Researcher: The target is a DprA winged helix domain-containing protein from an Acidobacteriota bacterium.

Target sequence: MRLALTPETGAESPGAQTASLFQEPSLSPHEKKIYKVLKADEAMHLDEIIEKLELELSSSEIFAAMFELELAGKVKQRPGKNFVRSFSLTCF

Starting minibinder: HFFFEVEEVLEELEELEREAGEDLRVLLRVIVKVMRRVPRSREHAEDRVLRLIEMVLYFYEYQKRRGKDVDDRAFRRLLRILDRLIEILRRRN

Modelled complex:
């Protein structure tokens, strides 16, 4: 009898779900594209960000994702609408 | 009371989201989502609304620079809603 060992009771890994619950939400697909364009230690103007992504995302989608990233602290705005990745979110 | 006033403003944003054209609706969807997650510290909430107003103004200017057909009425309504939210956050009542 394998009732006590049935996979049905342990079908989902608790560790993966727990980690997902308390870690910062992963970047959305649009936010990931923006993050790949940004540099870790060099600011990039918003117009350049839009230009680099215009074949993949609309300007509305880019503005929405940038707004969400900024308010979540995942990017920082420098003078003149220049944006850089937030150092605090990169490694630890 | 204060929380009802803020909730009423957020509901107005959601109504505008449903009525807006597709370009603005994409932006509003994220705005509503983020604003509903914003911490309830007044100072921090006010700062984030001011940053949102800046972003909305830049978005409007960008759309016009690109020759897009911008819905000025919807944009003005959005700014009025955000201005009202700032007023609520600045008042103690």
């Amino acid at each position: 009898m394998r009732l006590a060992l049935t996979p049905e009771t342990g079908a989902e890994s608790p560790g993966a779900q727990t980690a997902s619950l308390f870690q910062e939400p992963s970047l959305s697909p649009h936010e990931k594209k923006i993050y790949k364009v940004l540099k870790a230690d060099e600011a990039m103007h918003l117009d350049e960000i839009i230009e680099k992504l215009e074949l993949e995302l609309s300007s509305s989608e880019i503005f929405a994702a940038m707004f969400e990233l900024e308010l979540a602290g995942k990017v920082k705005q420098r003078p003149g609408k220049n944006f850089v990745r937030s150092f605090s979110l990169t490694c630890f | 009371h204060f929380f009802f006033e803020v909730e009423e403003v957020l509901e107005e944003l959601e109504e505008l989201e449903r009525e807006a054209g597709e370009d603005l609706r994409v932006l509003l969807r994220v705005i509503v989502k983020v604003m509903r997650r914003v911490p309830r510290s007044r100072e921090h909430a006010e700062d984030r609304v001011l940053r949102l107003i800046e972003m909305v103004l830049y978005f409007y200017e960008y759309q016009k620079r690109r020759g897009k057909d911008v819905d000025d009425r919807a944009f003005r309504r959005l700014l009025r809603i955000l201005d009202r939210l700032i007023e609520i956050l600045r008042r103690r009542n």

Modeller: Every structure and outcome here reflects a computed view of the interface, not a laboratory measurement.

Researcher: Briefly: binder mutations V34N and E54Q, and binding?

Modeller: They improve it in the prediction, and this becomes the working design. On binder helix 2, N34 keeps valine's contacts with target F67 and L71, while its amide adds a hydrogen bond to target E68. On helix 3, position 54 goes from grazing target K81 to resting against Q77, and binder E61 gains a salt bridge to K81. Either mutation could be responsible.

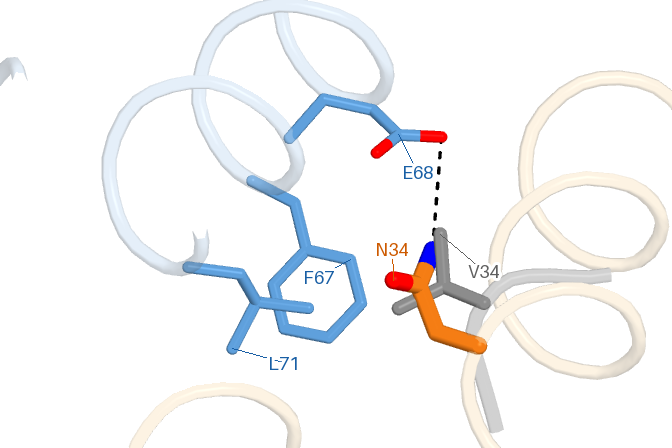
V34N beside target F67, E68 and L71, with the old side chain gray, the new one orange and target residues blue. Here and below, any dashes link polar atoms that lie close in one sampled model; some don't hold up in repeat predictions, and the text doesn't count them.

Researcher: Say we engineer S41A and Y62F into the binder. Gain, loss, or no real change?

Modeller: No real change is predicted, so neither is kept. Loop position 41 has no stable target contact either way. The pose shifts, yet F62 on helix 3 meets target I50, S59 and F63 as tyrosine does, suggesting the hydroxyl is dispensable.

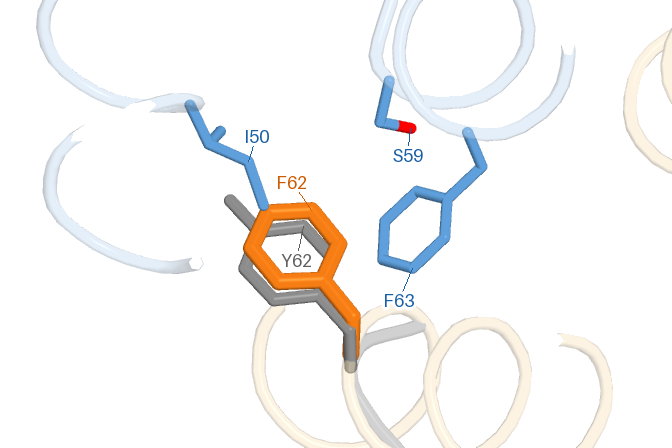
Y62F with target I50, S59 and F63.

Researcher: Should I expect F2I and N93W to leave binding intact, or change it?

Modeller: Expect it intact. Neither position 2 on helix 1 nor position 93 at the binder's tail engages the target steadily, before or after. The working design stays.

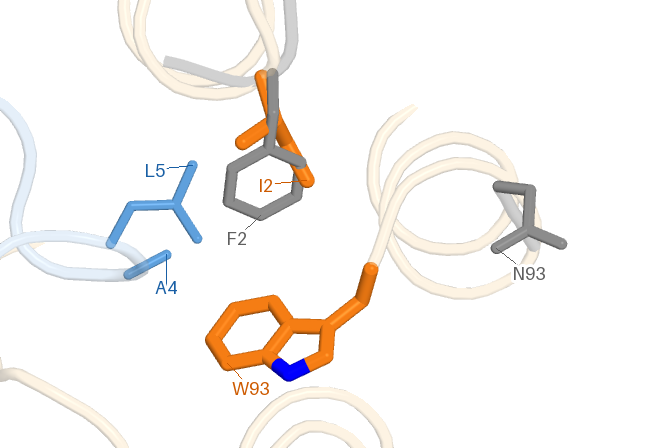
N93W and F2I, shown with target A4 and L5.

Researcher: What do E61Q and Q63H do to binding?

Modeller: They severely impair predicted binding and are dropped. Both sit on helix 3. Neutralizing binder E61 removes its salt bridge to target K81, while H63 turns a faint contact with target S59 into a hydrogen bond. Binder M55 also loses target F83, and binder Y62 loses S59. The missing charge pair is a plausible cause, though the histidine may contribute.

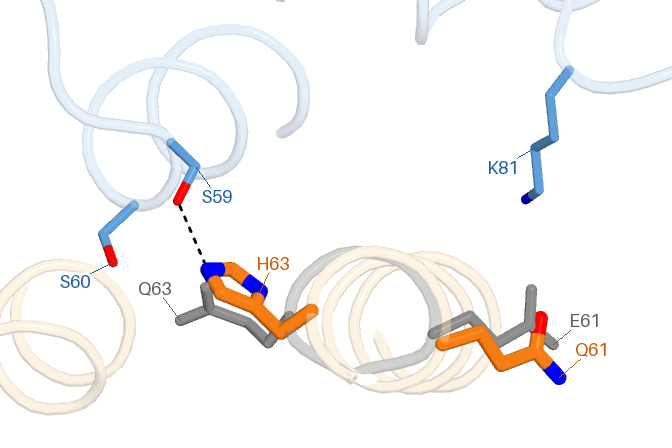
Q63H and E61Q with target S59, S60 and K81.

Researcher: Suppose we introduce L52Y and R66Y. Gain, loss, or neither?

Modeller: A predicted loss, so we keep neither. On helix 3, Y52 reaches target L71 as well as leucine's partner F67, while Y66 gives up arginine's salt bridge to target E54. Binder L27 also comes away from target A64. Crowding at 52 or the lost charge could explain it.

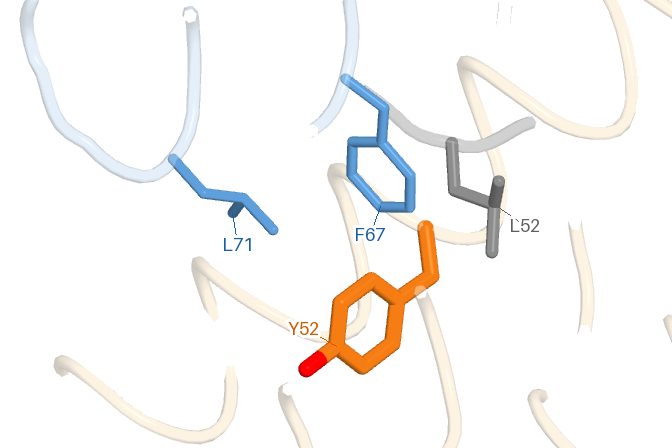
L52Y with target F67 and L71.

Researcher: Would D47F and Y58W leave binding intact, or change it?

Modeller: Change it for the better, by prediction, and both join the working design. On helix 3, F47 brushes target L71, where the aspartate has no steady partner. Y58 lies against target L46 and K81 and hydrogen-bonds to Q77; W58 instead spreads over Q77, K81 and F83. Binder R51 gains a hydrogen bond to Q77. Burying more nonpolar surface may help, but I cannot divide the credit.

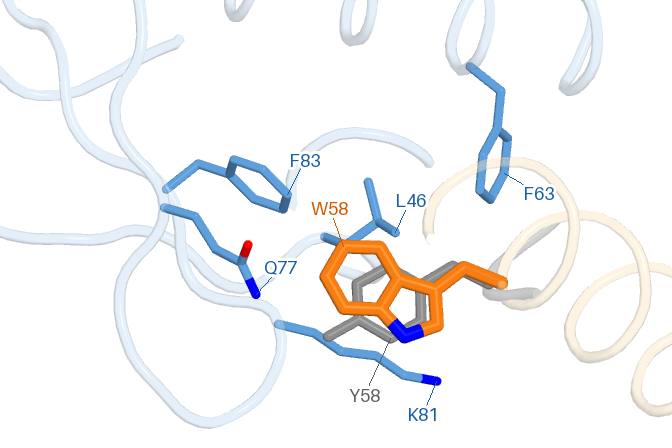
Y58W among target L46, F63, Q77, K81 and F83.

Researcher: Briefly: V26R with R37F, and binding?

Modeller: Predicted binding falls sharply, and both are discarded. V26 on helix 2 sits against target S60 and E61, whereas arginine only skims S58 and S60. In the loop, F37 loses arginine's light touch on target E68. Binder L27 and N34 also lose target F63 and F67, respectively, so helix 2 may be seated less well.

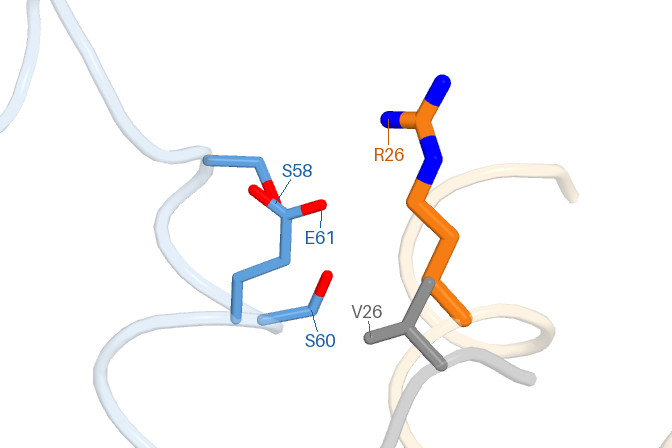
V26R with target S58, S60 and E61.

Researcher: Say we build in R48Y and L52Y. Gain, loss, or no real change?

Modeller: A loss, as modelled, and the working design stands. These helix 3 positions keep their target partners, L71 for 48 and F67 for 52. However, binder N34 loses F67, and binder D23 loses its backbone hydrogen bond to target S60. Both pairs containing L52Y fare worse, which suggests excess bulk there without proving it.

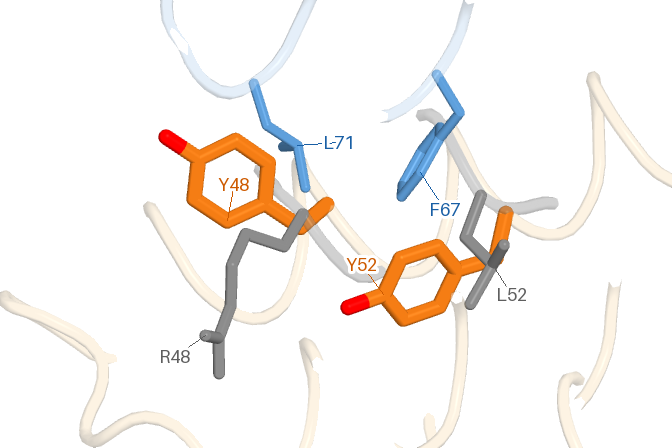
R48Y and L52Y with target F67 and L71.

Researcher: Should I expect Q63S and R66M to preserve binding, or alter it?

Modeller: Preserve it, the prediction says. Near the end of helix 3, Q63 and R66 only graze target S59 and E54, respectively, and their replacements have no lasting contact. There seems little to lose here. Neither is adopted.

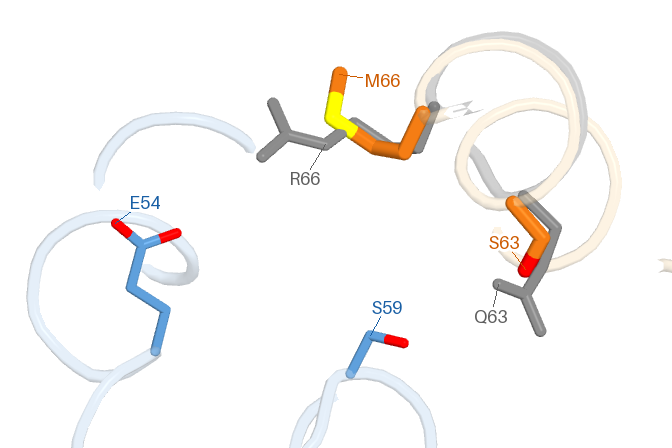
Q63S and R66M with target E54 and S59.

Researcher: How do K33R and W58Y affect binding?

Modeller: No appreciable effect is predicted, so K33 and W58 stay. On helix 2, arginine retains the positive charge and the salt bridge to target E68. On helix 3, tyrosine covers tryptophan's target partners Q77, K81 and F83, adding L46 and a hydrogen bond to Q77. Either aromatic side chain appears to suit this patch.

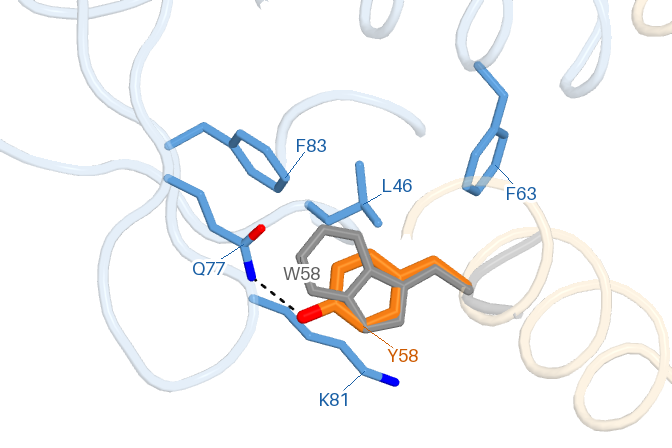
W58Y among target L46, F63, Q77, K81 and F83.

Researcher: Say we make L52A alone. Gain, loss, or no real change?

Modeller: A predicted gain, and it enters the working design. Alanine on helix 3 still touches target F67. Binder I31 now reaches that ring too, and binder R51 settles against target L71, although the binder's D23 and L27 lose their contacts with target S60 and F63. The smaller side chain probably lets its neighbours close around F67, which also fits tyrosine's poorer showing here.

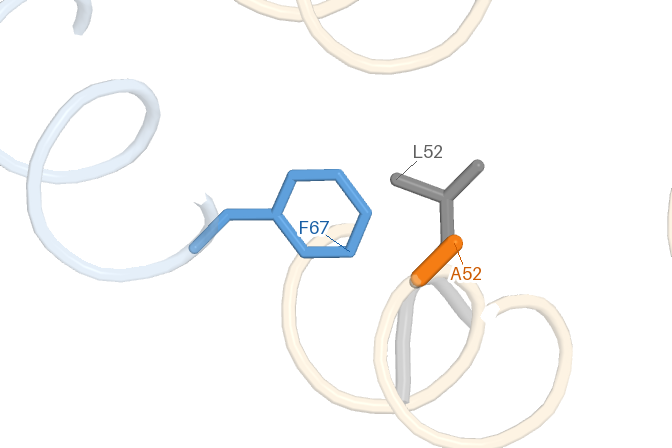
L52A beside target F67.

Researcher: Would R40K and F47D leave binding intact, or change it?

Modeller: Leave it intact, as computed, and neither is carried forward. Loop position 40 has no steady target contact with either residue. Restoring aspartate at 47 on helix 3 removes a contact with target L71, so that phenylalanine seems unnecessary in this setting.

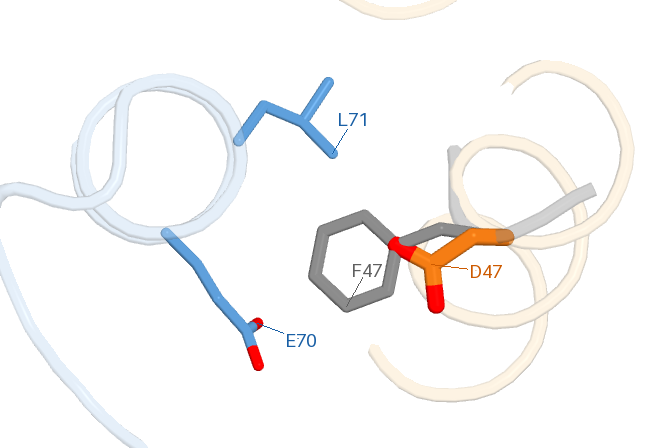
F47D with target E70 and L71.

Researcher: In short: K33H plus R51V, and binding?

Modeller: Little predicted effect; the working design is unchanged. H33 on helix 2 only brushes target E68, losing the salt bridge. V51 on helix 3 gives up arginine's salt bridge to target E70 and hydrogen bond to Q77, but nestles against F67, E70 and L71. That nonpolar contact, and a new hydrogen bond from binder Q54 to Q77, may compensate.

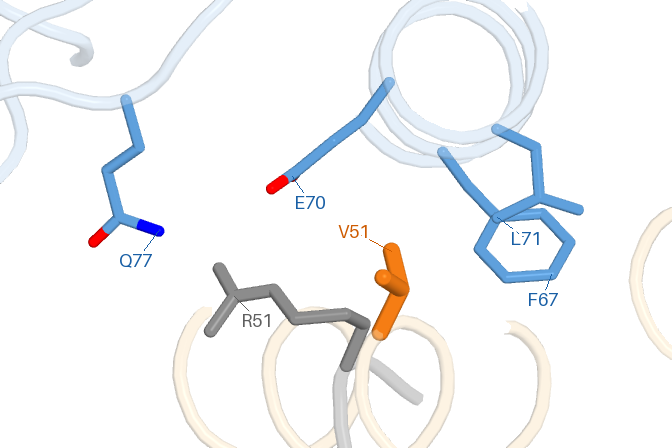
R51V with target F67, E70, L71 and Q77.

Researcher: Suppose we add M55L and F75Y. Gain, loss, or neither?

Modeller: Neither, in the prediction, so they are set aside. M55 on helix 3 touches target M66, F67 and F83, while leucine touches F63 and F67, apparently serving the same hydrophobic patch adequately. Position 75 on helix 4 makes no stable target contact in either form.

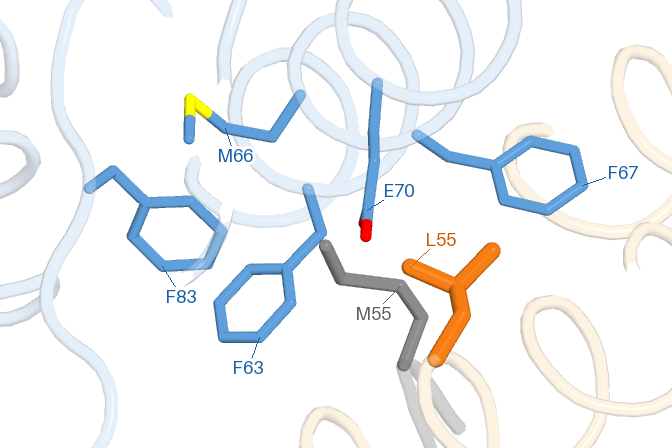
M55L among target F63, M66, F67, E70 and F83.

Researcher: Should I expect I31F to leave binding intact, or change it?

Modeller: Expect it intact. Both side chains lean on target F67 from helix 2. Binder L27 regains target F63, but the larger residue brings no clear advantage, and I31 stays.

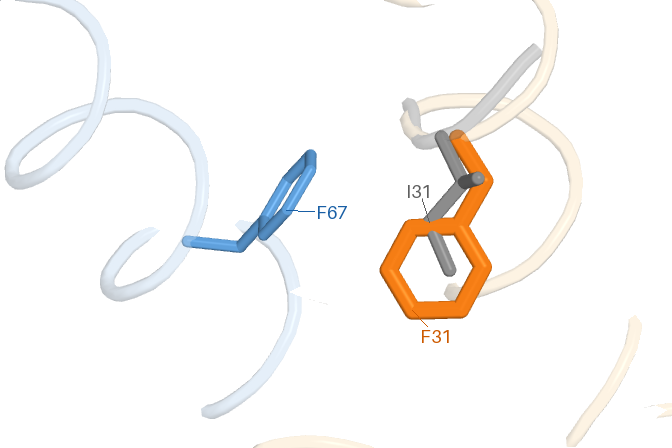
I31F beside target F67.

Researcher: Briefly: M55Y and F59V, and binding?

Modeller: No real effect is predicted, and neither is kept. On helix 3, Y55 holds target M66 and F67, trades F83 for F63 and hydrogen-bonds to E70. The smaller V59 retains target F63 but loses S59 and S60. Gains at one position may offset losses at the other.

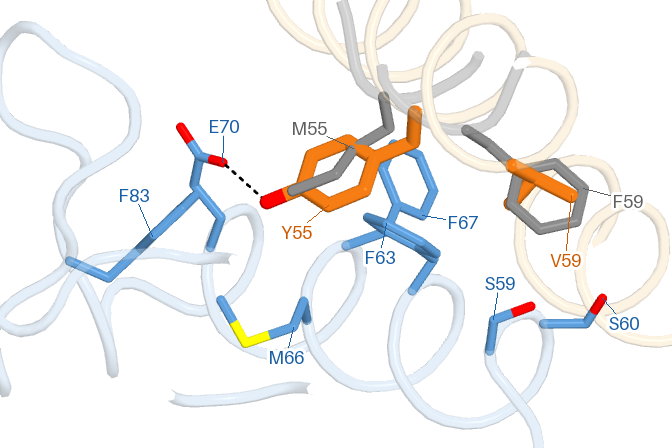
M55Y and F59V with target S59, S60, F63, M66, F67, E70 and F83.

Researcher: Say we engineer in F59Y and Y62N. Gain, loss, or no real change?

Modeller: No real change in modelled binding, so the working design stays. On helix 3, Y59 preserves phenylalanine's contacts with target S59, S60 and F63. The shorter N62 keeps target F63 but loses I50 and S59, while binder Q63 gains a hydrogen bond to S59. A ring at 62 appears optional in this combination.

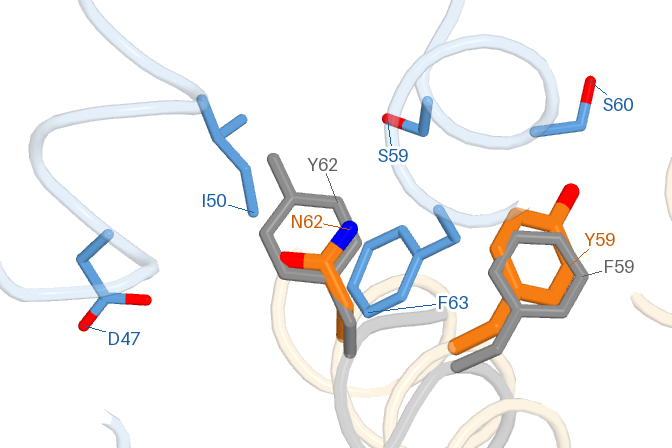
F59Y and Y62N with target D47, I50, S59, S60 and F63.

Researcher: Would L27Y and Y62L leave binding intact, or change it?

Modeller: Change it for the worse, by prediction, and both are dropped. On helix 2, Y27 adds target F63 and F67 to leucine's A64. On helix 3, L62 keeps target I50 and F63 but loses S59. Binder I31, R51 and M55 lose target F67, L71 and M66, respectively, but those same losses are tolerated in the previous round, so the contacts do not clearly explain this result.

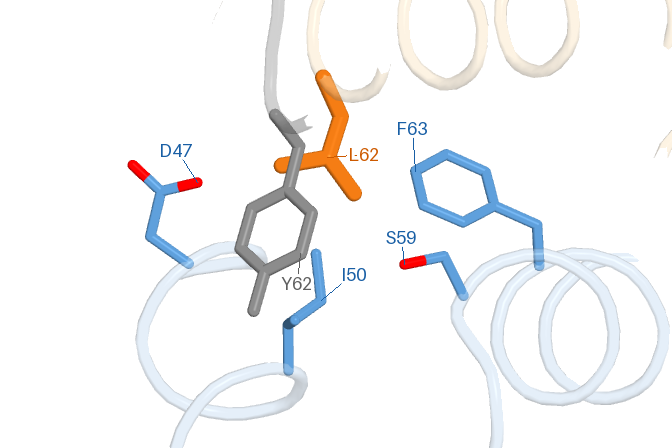
Y62L with target D47, I50, S59 and F63.

Researcher: Which design comes out best overall?

Modeller: The one carrying V34N, D47F, L52A, E54Q and Y58W. Its predicted binding is far better than the starting design's, and its interface is modelled with confidence.

Final sequence: HFFFEVEEVLEELEELEREAGEDLRVLLRVIVKNMRRVPRSREHAEFRVLRAIQMVLWFYEYQKRRGKDVDDRAFRRLLRILDRLIEILRRRN

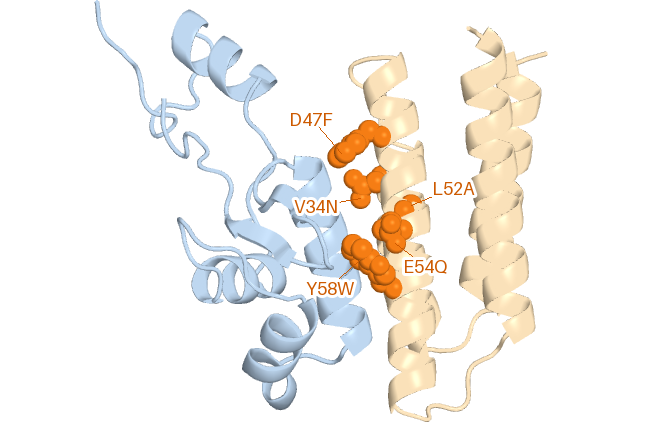
The whole final complex, with the target pale blue, the binder pale orange and side chains that differ from the start as orange spheres.

Researcher: What does this target want from a binder?

Modeller: The predictions favor helices 2 and 3 covering the target's hydrophobic face of F63, A64, M66, F67 and L71. The clearest preference is a small side chain at binder position 52, beside F67, with nonpolar residues at 26, 27, 30, 31, 55 and 59. Positions 31, 55 and 59 tolerate different shapes. Binder position 58 suits tryptophan or tyrosine against target Q77, K81 and F83, and 62 accepts tyrosine or phenylalanine near target I50.

Around that core, they favor amides at binder 34 and 54, supported only as a pair, and an acidic residue at binder 61 facing target K81. The salt bridges from binder K33 and R51 appear replaceable.

They disfavor V26R with R37F and E61Q with Q63H most strongly, followed by L27Y with Y62L and both pairs containing L52Y. Since these come in pairs, no single mutation takes the blame, but the predictions favor leaving target F67 room and keeping a charged partner for target K81.